# Antibody recognition of a Nemorhina BTB domain

The target is a BTB domain-containing protein from *Nemorhina*, and the binder is an antibody Fv.

Target sequence: MHQQFILSRSCELTQASFDALNEMRKQNVLCDVTLLVNNMEIPGHKAVLASYSPYFCAMFTESQQDRIILQGVDPHALKLLIEYLYTSTLEINKENVVDLLTAANLLQLTDVRDACCDYLRTQ

Starting Fv: VH: QVQLQESGPGLVQPSQSLSITCTVSGFSLKRYNLHWVRQSPGKGLEWLGVIDFLANTLYNAAFISRLSISKDNSKSQVFFKMNSLQTNDTAIYFCVRFPSRGDDSDYWGQGTLVTVSA VL: DVLMTQTPLSLPVSLGDQASISCRSSQTGKIVIDEPYVEWYLQKPGQSPKLLIYKNSNRASGVPDRFSGSGSGTDFTLKISRVEAADLGVYYCFQRIPPPYTFGGGTKLEIK

Co-folded model of the target and the binder:
Amino acid sequence: MHQQFILSRSCELTQASFDALNEMRKQNVLCDVTLLVNNMEIPGHKAVLASYSPYFCAMFTESQQDRIILQGVDPHALKLLIEYLYTSTLEINKENVVDLLTAANLLQLTDVRDACCDYLRTQ
Amino acid sequence: QVQLQESGPGLVQPSQSLSITCTVSGFSLKRYNLHWVRQSPGKGLEWLGVIDFLANTLYNAAFISRLSISKDNSKSQVFFKMNSLQTNDTAIYFCVRFPSRGDDSDYWGQGTLVTVSA
Amino acid sequence: DVLMTQTPLSLPVSLGDQASISCRSSQTGKIVIDEPYVEWYLQKPGQSPKLLIYKNSNRASGVPDRFSGSGSGTDFTLKISRVEAADLGVYYCFQRIPPPYTFGGGTKLEIK
């Protein structure tokens, strides 16, 4: 009977893979989509966006859209949300909570929406 | 070959719930999104929602408070449930696979007529 | 959201005539697609809708070349160069980029 070896990665090593994807995003390496807001271009990876947003999942799996124009959202809040999708870390504060909520509703990121609502309720 | 088939109750009383099952064959629900569309004399074709290949859902805002879509990949079935039906919900209900990246074909079920009548 | 306005609502023709159906989009949502496009569906009596045209102008498999789609931006047109009996039914334009997906109101192509 053969001895079986199983290699498993820790949670920290899995996060390191997403940190590498986030660095690729920031350097526009292997990106396949650009979000445009107020002349700011935010590159990204469709697979990462679709894995967290059913809005993007429907859009990217059922059409070929490489440039998405967003209106009525704050560019800084959008950058924070996109980075959150890669890093799992988002700071919510008095200055950004309303802008984050607006952007999270647009992208249907329910965990961010709920966190922003909780922040507003307690502050 | 791709096929979709809806199975539903036909007649529903006002304020009751509607449940429809879409059974698919010829493709995997793990790879494709499945949509629901209805057709009524007053409103024509209306998109109701989608369950994506990851089992996440996106709903038309007009229905989000009373619509639930789920699926069982191993049974090749998608489940549509809508609560609090009224007479203006009388329609033919379709499950649909719209064109996707790499596949420019559409596939519709035959539709199931749901009549909401006291 | 994208609103699809389709005209005319009814289009009576004689067999052999040219037919033209218009669809106009207006984007009321905050997500705007840089190069939007529409699909055209035909629903024959007693049948489910079926795709005719995708990406504004590409004919689906098996669709005759007498069907042509055109347009860009917000204005889209479906033309049928020589109407046949098999073409009778209701035509829908359809937008599915971005979600939510929206249909035009339909155009019934019928004999005078």
């Amino acid at each position: 009977m053969h001895q079986q070896f199983i290699l498993s990665r820790s949670c920290e090593l899995t996060q390191a893979s997403f940190d590498a994807l986030n660095e690729m995003r920031k350097q526009n390496v292997l990106c396949d989509v650009t979000l445009l807001v107020n002349n700011m271009e935010i590159p990204g990876h469709k697979a990462v966006l679709a894995s967290y947003s059913p809005y993007f999942c429907a859009m990217f799996t059922e059409s070929q859209q490489d440039r998405i124009i967003l209106q009525g959202v704050d560019p800084h809040a959008l950058k924070l949300l996109i980075e959150y999708l890669y890093t799992s870390t988002l700071e919510i504060n008095k200055e950004n909570v309303v802008d984050l909520l607006t952007a999270a509703n647009l992208l249907q990121l329910t965990d961010v929406r709920d966190a922003c609502c909780d922040y507003l309720r307690t502050q | 070959q791709v096929q979709l088939q809806e199975s539903g109750p036909g007649l529903v009383q006002p304020s009751q719930s509607l449940s429809i099952t879409c059974t698919v064959s010829g493709f995997s629900l793990k790879r494709y999104n499945l949509h629901w569309v209805r057709q009524s004399p007053g409103k024509g074709l209306e998109w109701l929602g989608v369950i994506d290949f990851l089992a996440n859902t996106l709903y038309n805002a007009a229905f989000i408070s009373r619509l639930s879509i789920s699926k069982d990949n191993s049974k090749s079935q998608v489940f549509f449930k809508m609560n609090s039906l009224q007479t203006n919900d009388t329609a033919i209900y379709f499950c649909v696979r719209f064109p996707s990246r790499g596949d420019d074909s559409d596939y519709w079920g035959q539709g199931t007529l749901v009549t909401v009548s006291a | 959201d994208v609103l699809m306005t389709q005209t005319p609502l009814s289009l009576p023709v004689s067999l052999g005539d040219q037919a033209s159906i218009s669809c106009r989009s207006s984007q009321t949502g905050k997500i705007v697609i840089d190069e939007p496009y529409v699909e055209w569906y035909l629903q024959k009596p007693g049948q489910s809708p079926k795709l005719l045209i995708y990406k504004n102008s590409n004919r689906a498999s098996g669709v005759p070349d007498r069907f042509s789609g055109s347009g860009s931006g917000t204005d889209f047109t479906l033309k049928i160069s020589r109407v046949e009996a098999a073409d009778l039914g209701v035509y829908y334009c359809f937008q599915r980029i971005p979600p939510p997906y929206t249909f035009g109101g339909g155009t019934k192509l019928e004999i005078k």

The site spans the target's helical residues from Pro54 to Glu62, a loop at Ser63 to Gln65, and a strand from Arg67 to Leu70, with Gln71, Leu106 and Gln108 alongside. Numbering runs sequentially along each chain and follows no antibody convention.

All structures and binding outcomes here are computed, not measured. Each mutant is built from and compared with the reference, the best design so far.

## Light-chain I97L

Carrying I97L, the antibody probably binds no differently from the reference. In CDR-L3, leucine keeps isoleucine's packing against target Ser63 and Gln65 and also reaches Met59. Either aliphatic shape appears to fit.

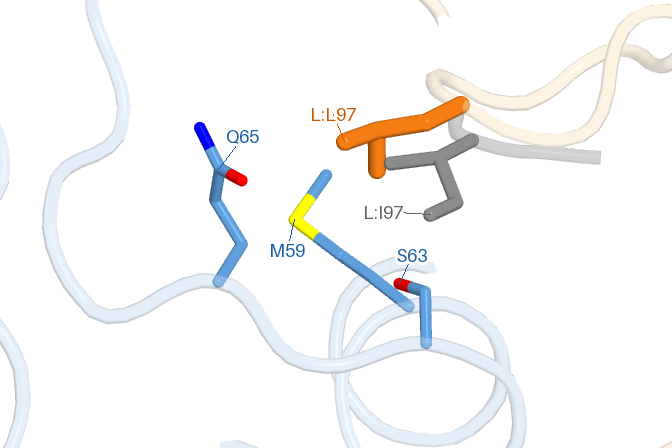
Light-chain I97L beside target Met59, Ser63 and Gln65, with the old side chain gray, the new one orange and target residues blue. Throughout, dashed lines are the polar contacts of just the one model drawn; the discussion ignores those that don't recur across predictions.

## Light-chain V32W

With V32W, affinity will probably stay put. In CDR-L1, Val32 packs against target Ile69 and Gln71 and forms a backbone hydrogen bond with Ile69. Tryptophan only grazes Leu70 and Gln71, and light-chain Lys30 loses its backbone bond to target Gln71. The contacts do not explain why these losses cost so little.

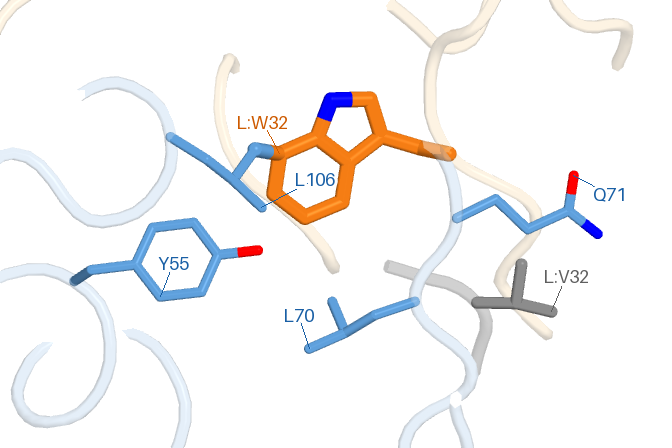
Light-chain V32W near target Tyr55, Leu70, Gln71 and Leu106, with the old binder laid onto the new pose.

## Heavy-chain R101K

Binding of the R101K mutant is likely about equal to that of the reference. In CDR-H3, Arg101 hydrogen-bonds to target Gln64 and the Thr61 backbone, but lies near the like-charged Lys46. Lysine merely packs against Gln64, so lost bonds and eased repulsion may cancel.

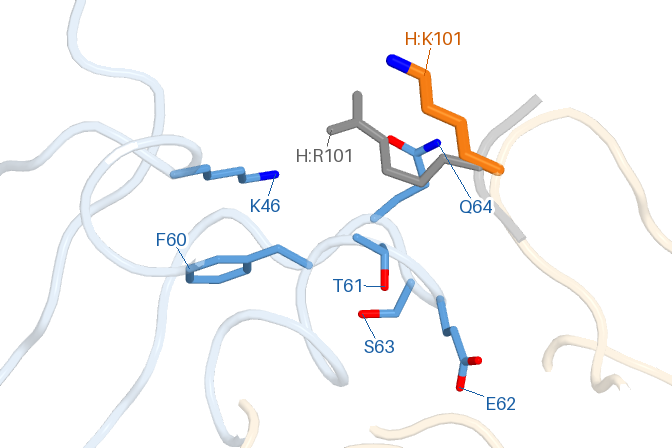
Heavy-chain R101K with target Lys46 and Phe60 through Gln64.

## Heavy-chain H35D

H35D leaves predicted affinity greatly diminished. His35, in CDR-H1, hydrogen-bonds to target Glu62, as do heavy-chain Asn33 and light-chain Tyr101. The mutant cannot be placed reliably, but aspartate plausibly replaces a hydrogen-bond donor with a charge that repels the glutamate.

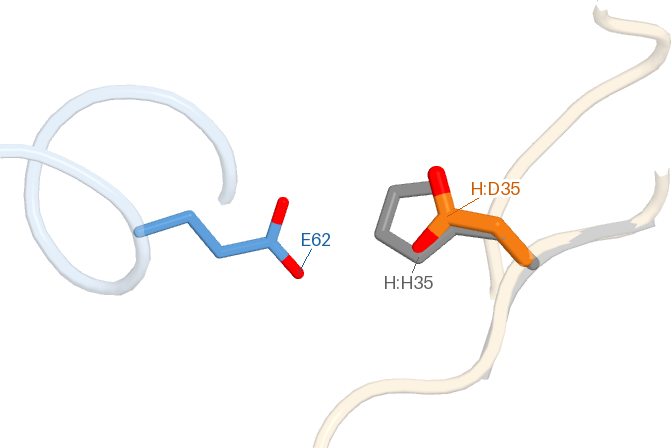
Heavy-chain H35D beside target Glu62, with the mutant laid onto the earlier pose.

## Heavy-chain N33R

In the N33R mutant, the modelled interaction is weakened. Asn33, in CDR-H1, hydrogen-bonds to target Thr61 and Glu62. Arginine keeps the Thr61 bond and forms a salt bridge with Glu62, but heavy-chain His35 and Ser100 lose their bond and packing there, respectively. The long side chain apparently disturbs more than its charge repays.

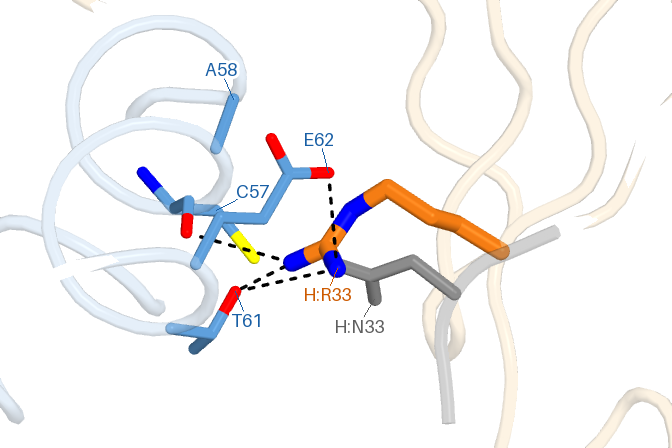
Heavy-chain N33R with target Cys57, Ala58, Thr61 and Glu62.

## Heavy-chain F53N

F53N is a predicted loss for binding. The CDR-H2 phenylalanine rests on target Cys57, which the smaller, polar asparagine hardly reaches. This helical surface seems to prefer a nonpolar partner.

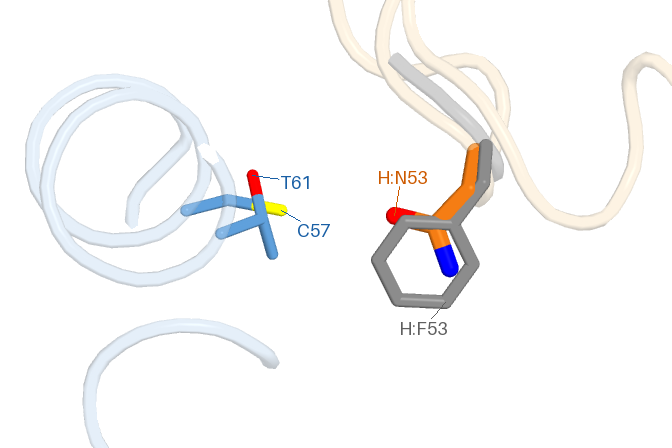
Heavy-chain F53N near target Cys57 and Thr61.

## Light-chain V32Q and R96V

Carrying V32Q and R96V, the antibody is probably a far weaker binder. The reference uses Val32 against the target strand and Arg96, in CDR-L3, for a salt bridge with target Glu62. No dependable pose emerges for the mutant. Since position 32 tolerates tryptophan, the lost charge is the likelier cause, though the pair cannot establish that.

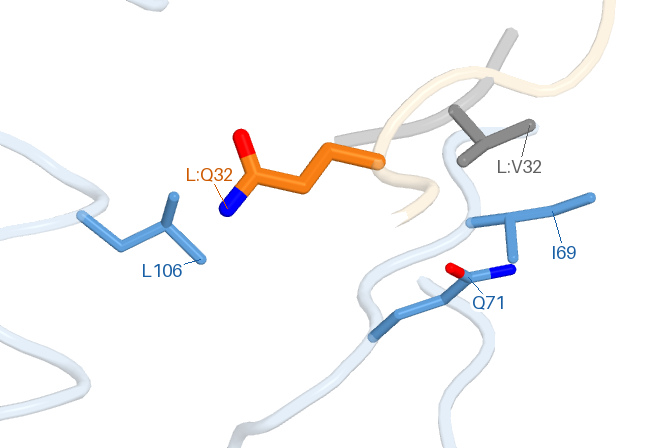
Light-chain V32Q near target Ile69, Gln71 and Leu106, with the mutant laid onto the earlier pose.

## Heavy-chain T57Y and light-chain I31T

With T57Y and I31T together, affinity will probably decrease. Either residue at position 57, in CDR-H2, only brushes target Pro54. In CDR-L1, Ile31 packs against a hydrophobic patch of target Tyr55, Leu70 and Leu106. Threonine hydrogen-bonds to Tyr55 but packs only against Leu70. Poorer coverage of the patch may be responsible, although neither substitution is tested alone.

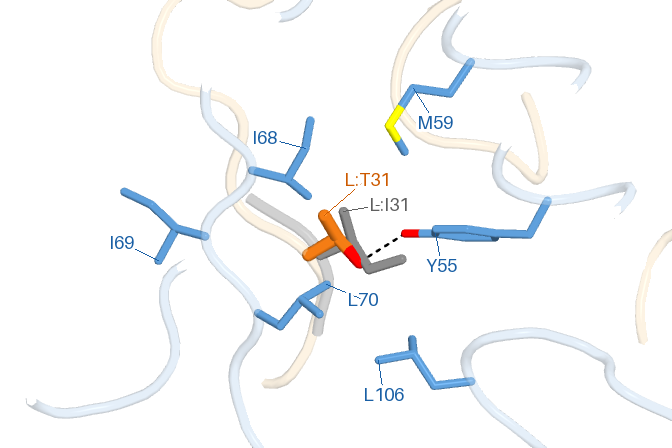
Light-chain I31T with target Tyr55, Met59, Ile68, Ile69, Leu70 and Leu106.

## Heavy-chain L58H

The L58H mutant likely binds about as well as the reference. In CDR-H2, leucine packs against target Tyr55 and Gln108, whereas histidine meets Pro54 and Ala58 and bonds to the Pro54 backbone. Other heavy-chain contacts lapse, suggesting an even trade.

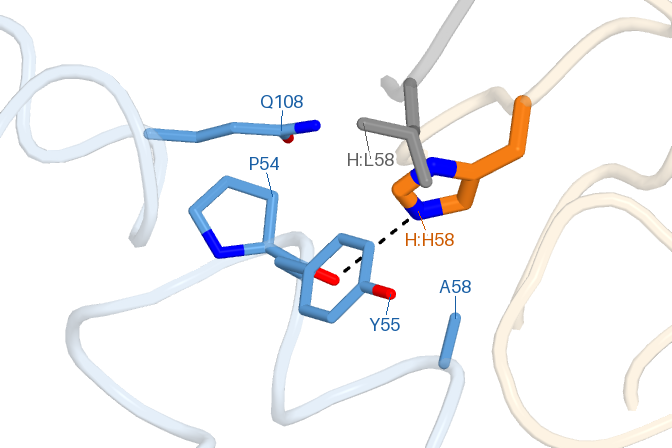
Heavy-chain L58H among target Pro54, Tyr55, Ala58 and Gln108.

## Light-chain D34E

D34E improves predicted affinity over the reference. Both acids at this CDR-L1 position form a salt bridge with target Arg67 and pack against Ile69. The contacts do not distinguish them, though glutamate's extra methylene may allow a more relaxed geometry. This mutant becomes the reference.

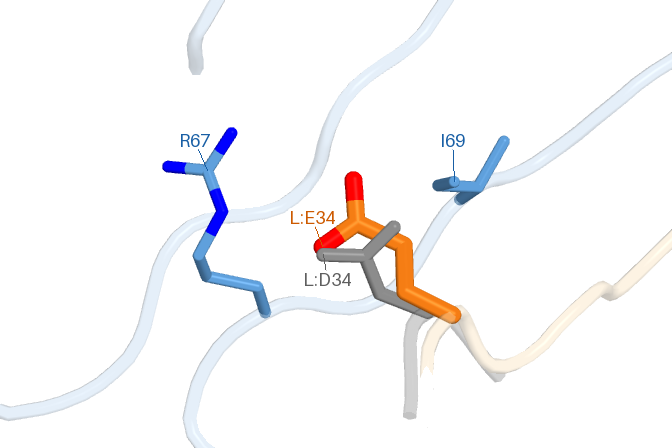
Light-chain D34E beside target Arg67 and Ile69.

## Light-chain E34V

In the E34V mutant, the computed interaction is weakened. Valine packs against target Ile68 but forfeits the Arg67 salt bridge, and light-chain Lys30 loses its contacts with target Gln71 and Leu106. The acid may help anchor the whole loop, and Glu34 stays.

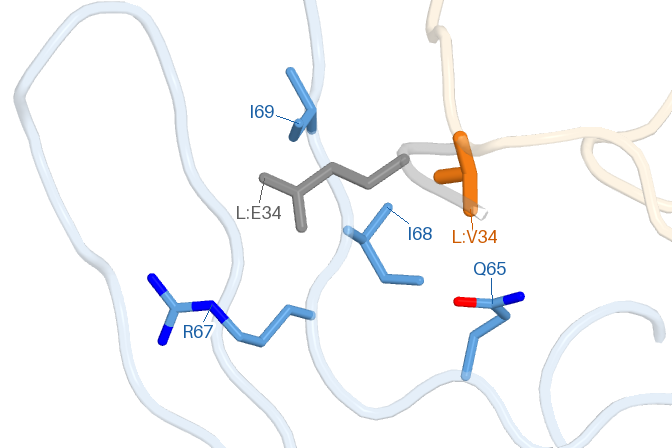
Light-chain E34V with target Gln65, Arg67, Ile68 and Ile69.

## Light-chain I33V

I33V is a predicted gain for binding. The smaller CDR-L1 side chain keeps target Gln65 and exchanges Ile68 for Met59, while light-chain Glu34 shifts its packing from target Ile69 to Arg67. Removing a methyl group may let the loop settle better, even though some neighboring contacts lapse. Val33 joins Glu34 in the reference.

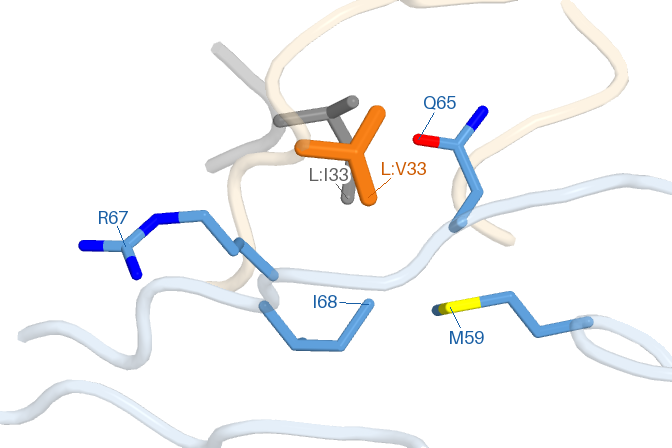
Light-chain I33V among target Met59, Gln65, Arg67 and Ile68.

## Light-chain R96Y

Carrying R96Y, the antibody is probably a much weaker binder. Tyrosine scarcely contacts target Glu62 and Ser63, and the salt bridge to Glu62 disappears. This single substitution supports the inference drawn from R96V: the glutamate needs a positive partner here.

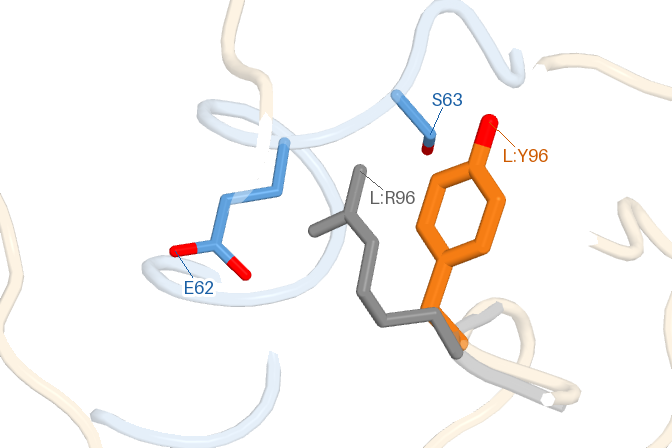
Light-chain R96Y near target Glu62 and Ser63.

## Heavy-chain D52T and F53L

With D52T and F53L, affinity will probably increase. In CDR-H2, Asp52 packs against target Cys57, and Thr52 adds Ala58. Phe53 by now touches target Cys57 and Thr61; Leu53 keeps Thr61, while heavy-chain Leu54 takes up Cys57. Shedding a charge while keeping position 53 nonpolar may suit this helix, but the credit cannot be divided. Both substitutions enter the reference.

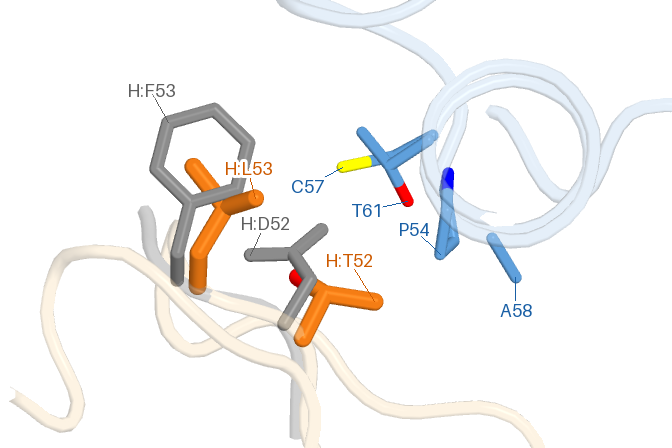
Heavy-chain D52T and F53L with target Pro54, Cys57, Ala58 and Thr61.

## Light-chain K30P and V32R

Binding with K30P and V32R is likely about equal to that of the reference, which is retained. Like the residues they replace, Pro30 packs against target Leu106 and bonds to the Gln71 backbone, and Arg32 bonds to the Ile69 backbone. Reliance on main-chain atoms probably explains the tolerance of such different side chains.

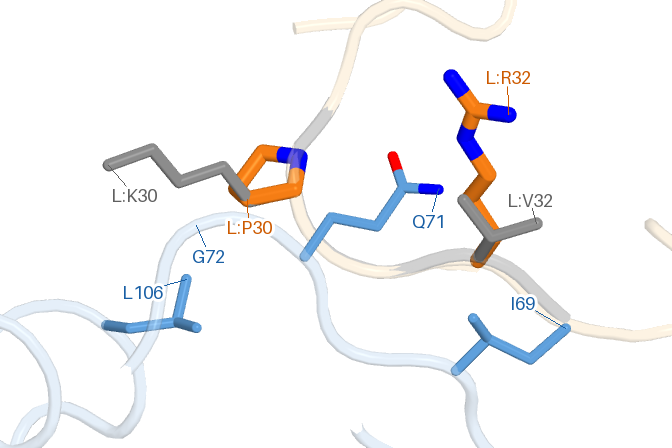
Light-chain K30P and V32R with target Ile69, Gln71, Gly72 and Leu106.

## The resulting design

The best design combines light-chain D34E and I33V with heavy-chain D52T and F53L. It is predicted to bind far better than the starting Fv, with a confidently modelled interface.

Final Fv: VH: QVQLQESGPGLVQPSQSLSITCTVSGFSLKRYNLHWVRQSPGKGLEWLGVITLLANTLYNAAFISRLSISKDNSKSQVFFKMNSLQTNDTAIYFCVRFPSRGDDSDYWGQGTLVTVSA VL: DVLMTQTPLSLPVSLGDQASISCRSSQTGKIVVEEPYVEWYLQKPGQSPKLLIYKNSNRASGVPDRFSGSGSGTDFTLKISRVEAADLGVYYCFQRIPPPYTFGGGTKLEIK

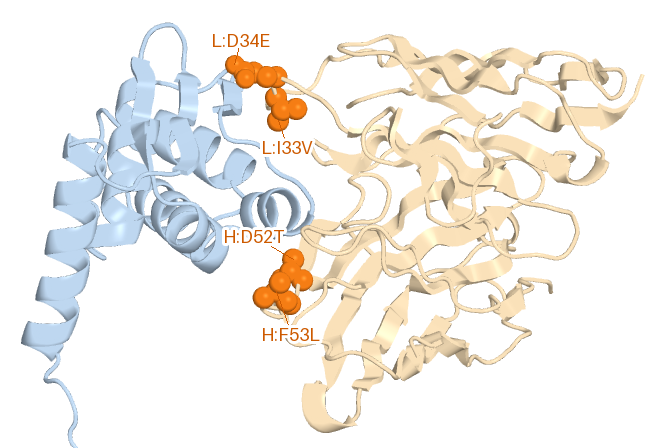
The final complex, with the target pale blue, the binder pale orange and side chains that differ from the start as orange spheres.

## What the target asks of a binder

The predictions favor, above all, an intact network around target Glu62: arginine at light-chain 96, with hydrogen bonds from heavy-chain Asn33 and His35 and light-chain Tyr101. Target Arg67 calls for an acid at light-chain 34, preferably glutamate, with a compact valine at 33.

The helix around target Cys57 appears to suit uncharged packing, supplied by heavy-chain Thr52 and Leu53 together. Light-chain 31 is probably best kept hydrophobic against target Tyr55 and Leu106. Light-chain 30, 32 and 97 and heavy-chain 58 and 101 show some latitude.

The changes to avoid are an acid or a crowding side chain next to target Glu62, removal of either salt bridge, and a small polar residue at heavy-chain 53.